Scientist: The nanobody covers a largely loop-built surface on a proteinase inhibitor from a flowering plant. These are the starting sequences, numbered straight along each chain rather than by an antibody scheme.

Target: SRRCPGKNAWPELVGKSGNMAAATVERENRNVHAIVLKEGSAMTKDFRCDRVWVIVNDHGVVTSVPHIT

Nanobody: QVQLVESGGGLVQPGGSLRLSCAASGFTDDDYVMAWFRQAPGKEREGVSWLILIIDFPTYVDSVKDRFTISRHNANNTVYLQMNMLKPEDTAIYYCAALDPFNYREDPDSVDYWGQGTQVTVSS

In silico complex, binder last:
Amino acid sequence: SRRCPGKNAWPELVGKSGNMAAATVERENRNVHAIVLKEGSAMTKDFRCDRVWVIVNDHGVVTSVPHIT
Amino acid sequence: QVQLVESGGGLVQPGGSLRLSCAASGFTDDDYVMAWFRQAPGKEREGVSWLILIIDFPTYVDSVKDRFTISRHNANNTVYLQMNMLKPEDTAIYYCAALDPFNYREDPDSVDYWGQGTQVTVSS
Repeated sequence: SRRCPGKNAWPELVGKSGNMAAATVERENRNVHAIVLKEGSAMTKDFRCDRVWVIVNDHGVVTSVPHIT
Repeated sequence: QVQLVESGGGLVQPGGSLRLSCAASGFTDDDYVMAWFRQAPGKEREGVSWLILIIDFPTYVDSVKDRFTISRHNANNTVYLQMNMLKPEDTAIYYCAALDPFNYREDPDSVDYWGQGTQVTVSS
């Protein structure tokens, strides 16, 4: 596994708005940028300690656990 | 090609423990979520626990929290489910599952790969 400083996953944000979830992620770990993407978007396979994908459906609702990746 | 092989199921008395194992092969890196689902008689298959492999982050449904522990052995791509304080309502076929880390949910439709299942029976 890969270790990064601070909180690294936000299961409590599933079902919340993507914009609110992204703000919460960045507030709770100042080392990361949260990027809102729709389901099915192409994503790189590299690992970064400073990135969280916030995956949303067509209504902007978070559909998977945001986490450092 | 990803393959998942479960083991460790069996018959146990209430209050007992079992450890399920899932031997995974065909992964090239830590890009997957590994999970355990279960299906009780007459019920739909439901998620139990998930492990985000790349950051080693476990989650659990409330009914098993503090009794079950998901973990992995980094050296051999084996994922475990340690089940303690077992109750009759834990009786089910348990399935190992692998999911896309960016499309995983509690429902079984999010699963990319399933194991064959292993029966756990909790009875006096």

Colleague: That surface mixes hydrophobic and polar side chains, and the binder meets it with CDR2 and CDR3. Every structure here is a computer model, and every effect on binding is predicted from those models, not measured.

Scientist: What happens with I54L, in the binder's CDR2?

Colleague: The predicted effect is strongly negative. I54 rests against target F47, and with leucine no reliable binding arrangement emerges. The two are equally large and hydrophobic but branch at different carbons, so shape may matter here.

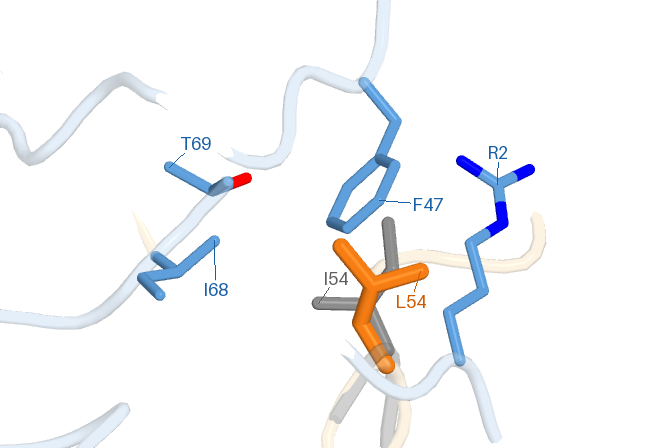
Close-up of I54L near R2, F47, I68 and T69, with the old side chain gray, the new one orange and target residues blue. Only one of the repeated predictions is pictured each time, with dashes for its possible hydrogen bonds; a bond that most other predictions lack is treated as absent in the text.

Scientist: And P101Q, in CDR3?

Colleague: That candidate is predicted to bind better and becomes the current lead. Proline only grazes target S64 and H67. Glutamine lies against H67, hydrogen-bonds to it, and makes a backbone hydrogen bond to S64. Its flexible, amide-tipped side chain seems to suit this polar spot.

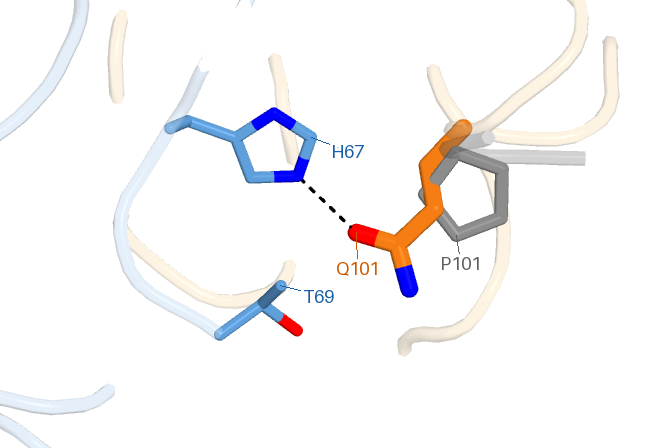
P101Q beside target H67 and T69.

Scientist: With Q101 in place, what does Y104D do in the same loop?

Colleague: Predicted binding is much weaker. The tyrosine covers target V65 and has a backbone hydrogen bond to S64, while the aspartate candidate has no dependable placement. A charged carboxylate is probably a poor partner for valine.

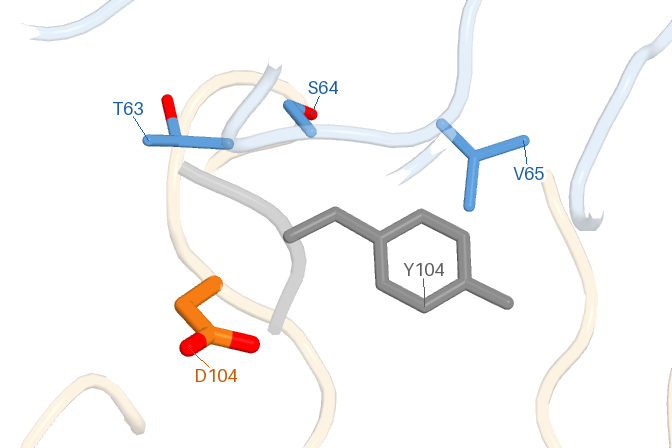
Y104D overlaid on the earlier pose, with target T63, S64 and V65.

Scientist: How about F102D, also in CDR3?

Colleague: It is predicted to bind far worse. F102 nestles among the target's M43, W53, I55 and T69, a mostly hydrophobic cluster. With aspartate the complex becomes uncertain, plausibly because a broad nonpolar surface is lost and burying a charge is costly.

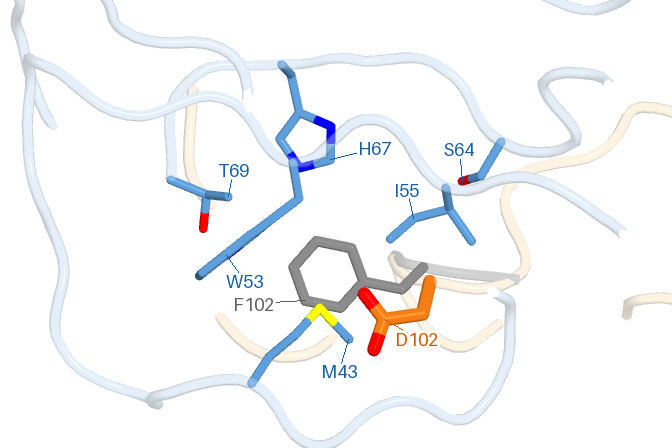
F102D overlaid on the earlier pose, with target M43, W53, I55 and T69.

Scientist: What about Y104S?

Colleague: The predicted effect is again strongly negative, with no convincing fit to the target. Serine is neutral, so charge alone cannot explain the results at this position. It likely offers too little nonpolar surface to replace tyrosine against V65.

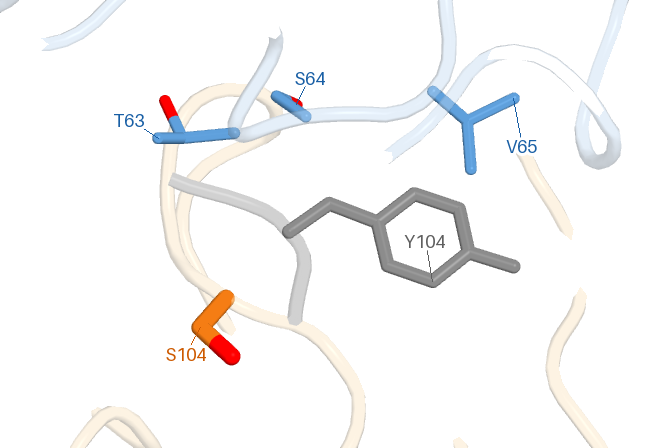
Y104S overlaid on the earlier pose, with target T63, S64 and V65.

Scientist: Back in CDR2, how does I54F fare?

Colleague: Predicted binding is far weaker. In the current lead, I54 touches target R2 and F47, and its main chain hydrogen-bonds to that of R2. Phenylalanine yields no trustworthy arrangement. As with leucine, being hydrophobic is apparently not enough.

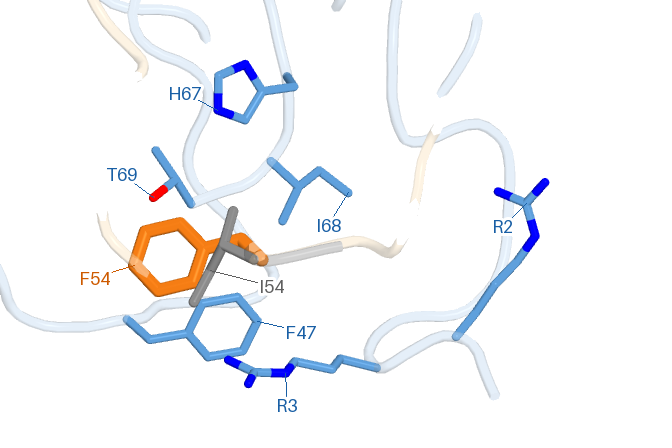
I54F among target R2, F47, H67, I68 and T69.

Scientist: And Y104I?

Colleague: The predicted effect is positive, so the current lead now carries Q101 and I104. Isoleucine keeps the contact with target V65 and the backbone hydrogen bond to S64, and adds a bond between its own main chain and V65's. Binder N103 also gains a backbone hydrogen bond to S64. A compact hydrophobic side chain may let the two backbones settle together.

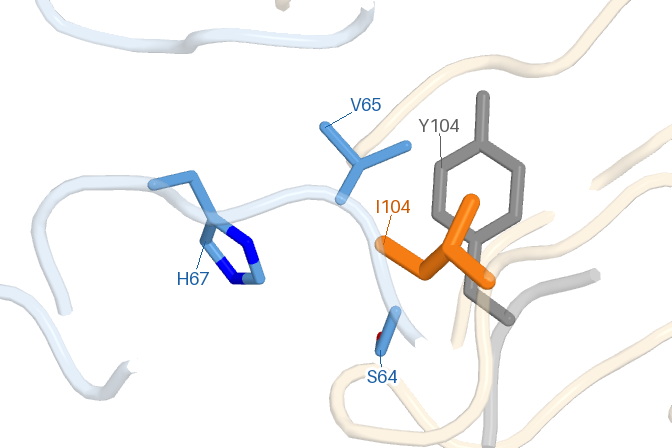
Y104I beside target S64, V65 and H67.

Scientist: From there, what does I104R do?

Colleague: This candidate is predicted to bind much worse. Isoleucine's contacts with target S64 and V65 give way to a complex that cannot be placed reliably. Long, charged arginine presumably suits the valine no better than aspartate does.

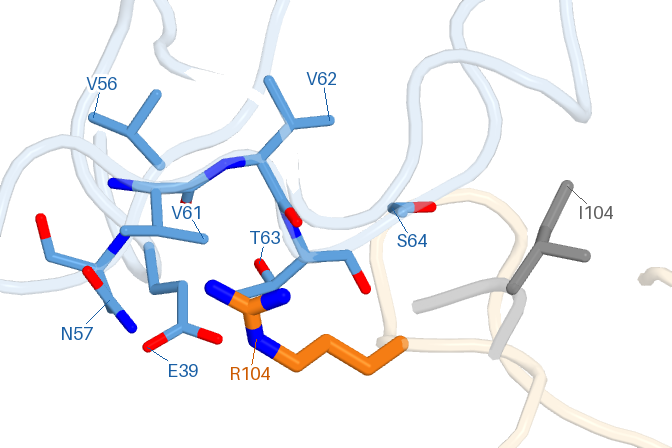
I104R overlaid on the earlier pose, with target E39, V62, T63 and S64.

Scientist: What is the result for F102L?

Colleague: There is a large negative effect on predicted binding. Phenylalanine spans the target's M43, W53, I55 and T69 and has a backbone hydrogen bond to S64, whereas leucine gives no credible arrangement. Since leucine is also hydrophobic, the cluster may need the ring's size and flatness.

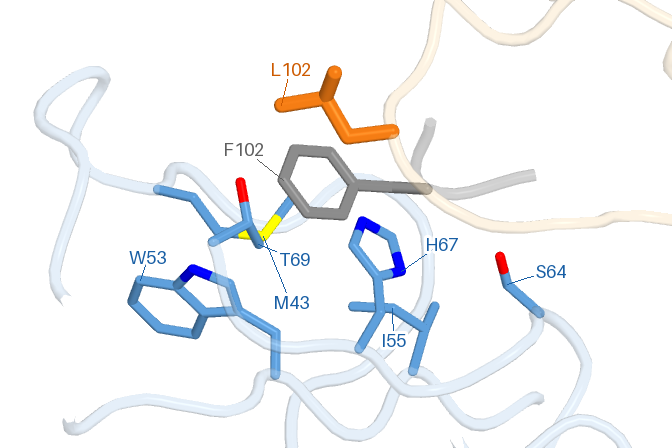
F102L overlaid on the earlier pose, with target M43, W53, I55 and T69.

Scientist: And F57I, in CDR2?

Colleague: Predicted binding is weaker. The ring lies against target A9 and P11, while isoleucine touches N8 instead, a polar residue its side chain cannot hydrogen-bond with. Binder D31 gains a salt bridge to target K45, but that apparently does not compensate.

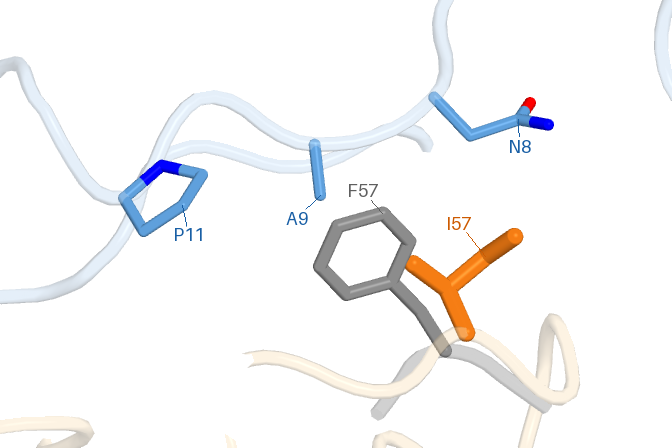
F57I near target N8, A9 and P11.

Scientist: What if Q101P restores the original proline?

Colleague: It is predicted to bind worse. In the current lead, glutamine sits against target H67 and hydrogen-bonds to both H67 and T69. Proline makes neither bond and only brushes S64 and H67, which supports the value of a polar side chain here.

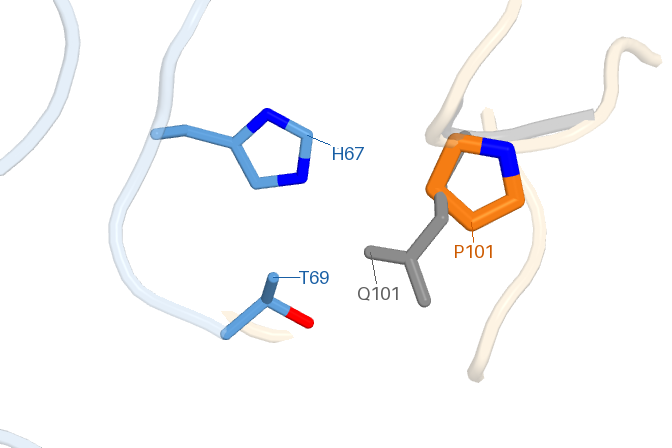
Q101P beside target H67 and T69.

Scientist: How does I52T do, in CDR2?

Colleague: Predicted binding is much weaker. Threonine still touches target H67, as isoleucine does, but other contacts vanish: binder I55 with target F47, binder T59 with target P11, and the main-chain bond from binder I104 to target V65. The smaller, more polar residue may unsettle how both loops sit.

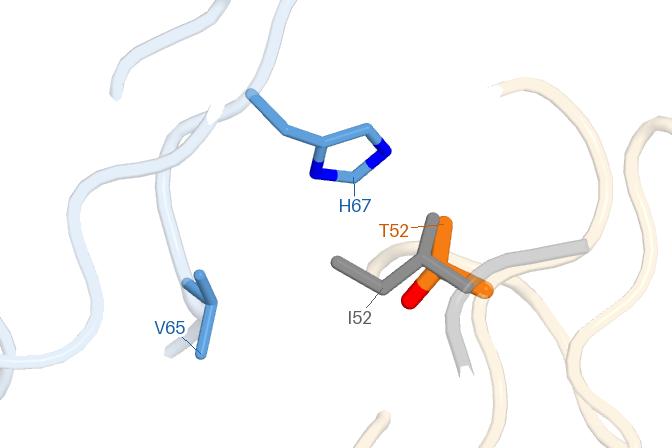
I52T near target V65 and H67.

Scientist: And F57L?

Colleague: The predicted effect is strongly negative. Leucine keeps phenylalanine's contact with target A9 but loses P11, and it does not pick up N8 as isoleucine does. That may contribute, though the contacts hardly explain so large a drop.

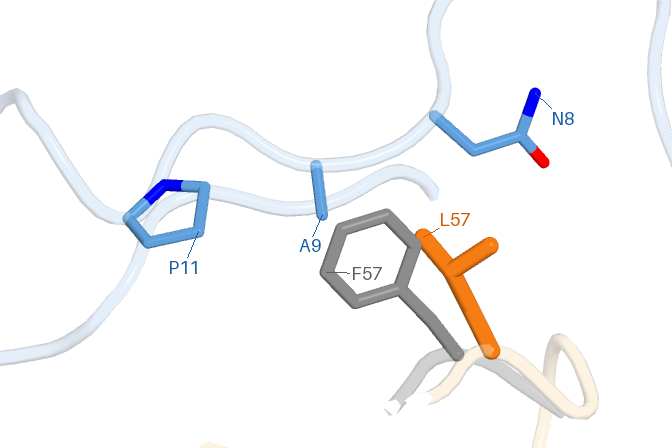
F57L near target N8, A9 and P11.

Scientist: What comes of I104W?

Colleague: That candidate is predicted to bind worse. Tryptophan still covers target V65 but lacks isoleucine's hydrogen bonds to S64 and V65. Binder F102 and N103 lose their backbone bonds to S64, and Q101 loses its bond to T69, despite a new salt bridge from binder R105 to target E39. The bulky ring probably displaces the loop.

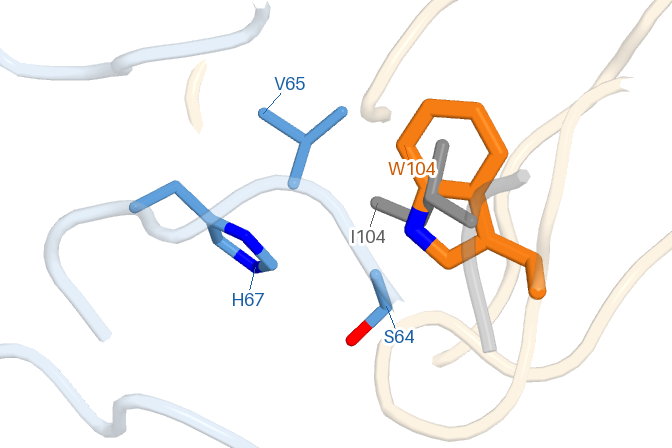
I104W beside target S64, V65 and H67.

Scientist: What about I54N?

Colleague: Predicted binding is weaker, though the drop is smaller than with leucine or phenylalanine. Asparagine retains the main-chain bond to target R2 and the contact with F47, and adds a hydrogen bond to T69. The contacts do not explain the loss; perhaps isoleucine simply fits F47 more snugly.

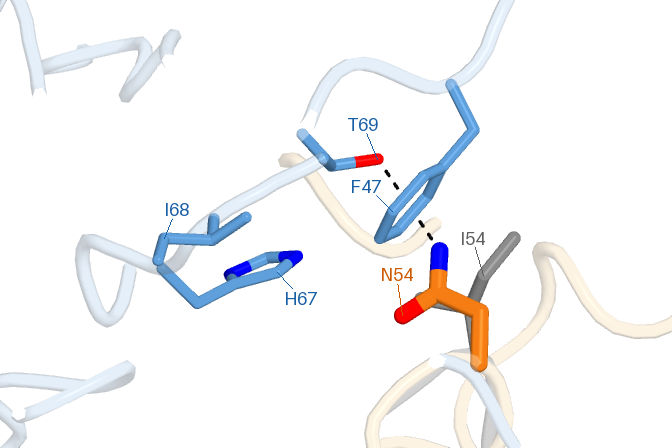
I54N near target F47, H67, I68 and T69.

Scientist: And T59V, further along CDR2?

Colleague: Predicted binding is essentially unchanged, and the current lead keeps threonine. Both similarly shaped residues rest on target P11, so the hydroxyl seems to matter little.

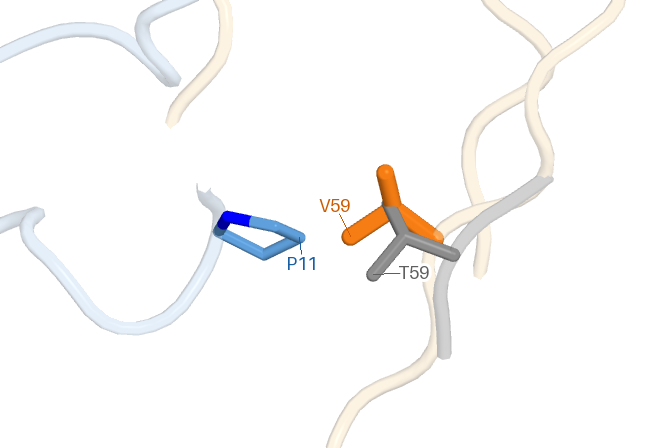
T59V beside target P11.

Scientist: How does I104H fare?

Colleague: It is predicted to bind far worse. Histidine touches target T63 in place of V65 and loses isoleucine's hydrogen bonds to S64 and V65. The bonds from binder Q101 to T69 and from binder N103 to S64 go too. This polar ring seems unable to hold the loop at the valine.

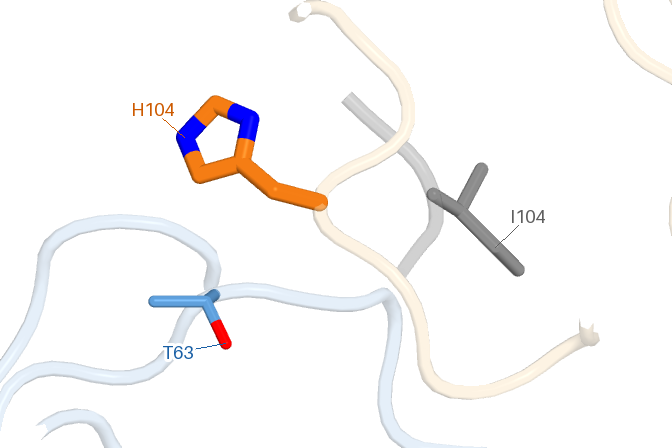
I104H with target T63, the old binder overlaid on the new pose.

Scientist: What does I52V do?

Colleague: The predicted effect is negative, though milder than threonine's. Valine still touches target H67, so the contacts give no clear reason. Being one carbon shorter than isoleucine, it may fill the space less well.

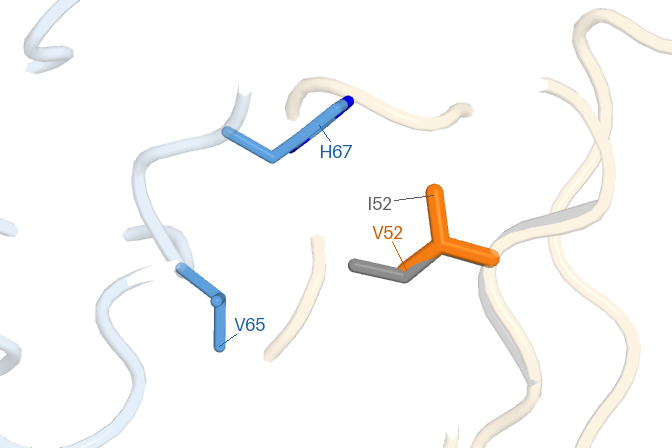
I52V near target V65 and H67.

Scientist: And F57T?

Colleague: Predicted binding is stronger, and this becomes the current lead. Threonine gives up the ring's contacts with target A9 and P11, then both touches N8 and hydrogen-bonds to it. Isoleucine reaches N8 without that bond and is predicted to bind worse, so the hydroxyl is the likely advantage.

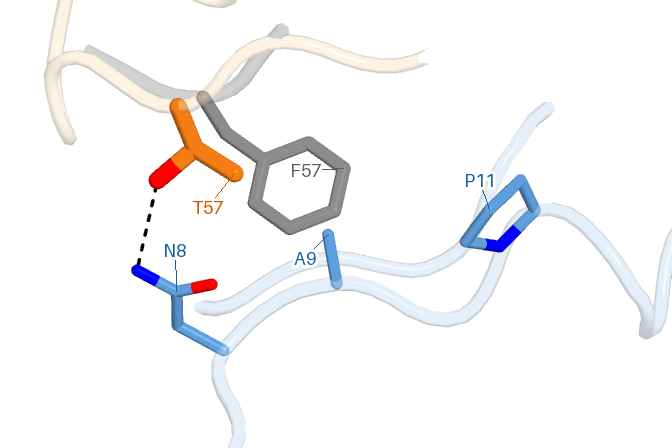
F57T near target N8, A9 and P11.

Scientist: Which candidate is best overall?

Colleague: The one combining P101Q, Y104I and F57T. It is predicted to bind far better than the starting nanobody, and its interface is modelled with confidence.

Its sequence: QVQLVESGGGLVQPGGSLRLSCAASGFTDDDYVMAWFRQAPGKEREGVSWLILIIDTPTYVDSVKDRFTISRHNANNTVYLQMNMLKPEDTAIYYCAALDQFNIREDPDSVDYWGQGTQVTVSS

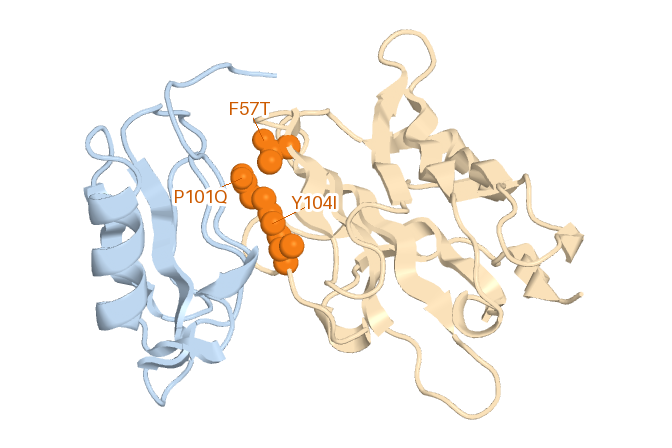
The whole final complex, with the target pale blue, the binder pale orange and side chains that differ from the start as orange spheres.

Scientist: So what does this target want from a binder?

Colleague: In CDR3, the predictions favor phenylalanine at 102 for the cluster around target M43, W53 and I55, and glutamine at 101 to hydrogen-bond with H67 and T69. At 104 they favor compact, hydrophobic isoleucine against V65, with backbone hydrogen bonds tying the loop to S64 and V65.

In CDR2, they favor isoleucine at 52 against target H67 and at 54 against F47, and small, polar threonine at 57 for N8. Position 59 accepts threonine or valine against P11. Binder I55 also contacts target N8, F47 and H67, and binder D31 pairs with K45, but no change tests either.

They disfavor charged residues, serine, histidine or tryptophan at 104, losing the ring at 102, proline at 101, smaller residues at 52, and leucine or isoleucine at 57. Even a close substitute such as leucine at 54 can sharply weaken predicted binding, and an extra salt bridge or hydrogen bond does not guarantee a gain.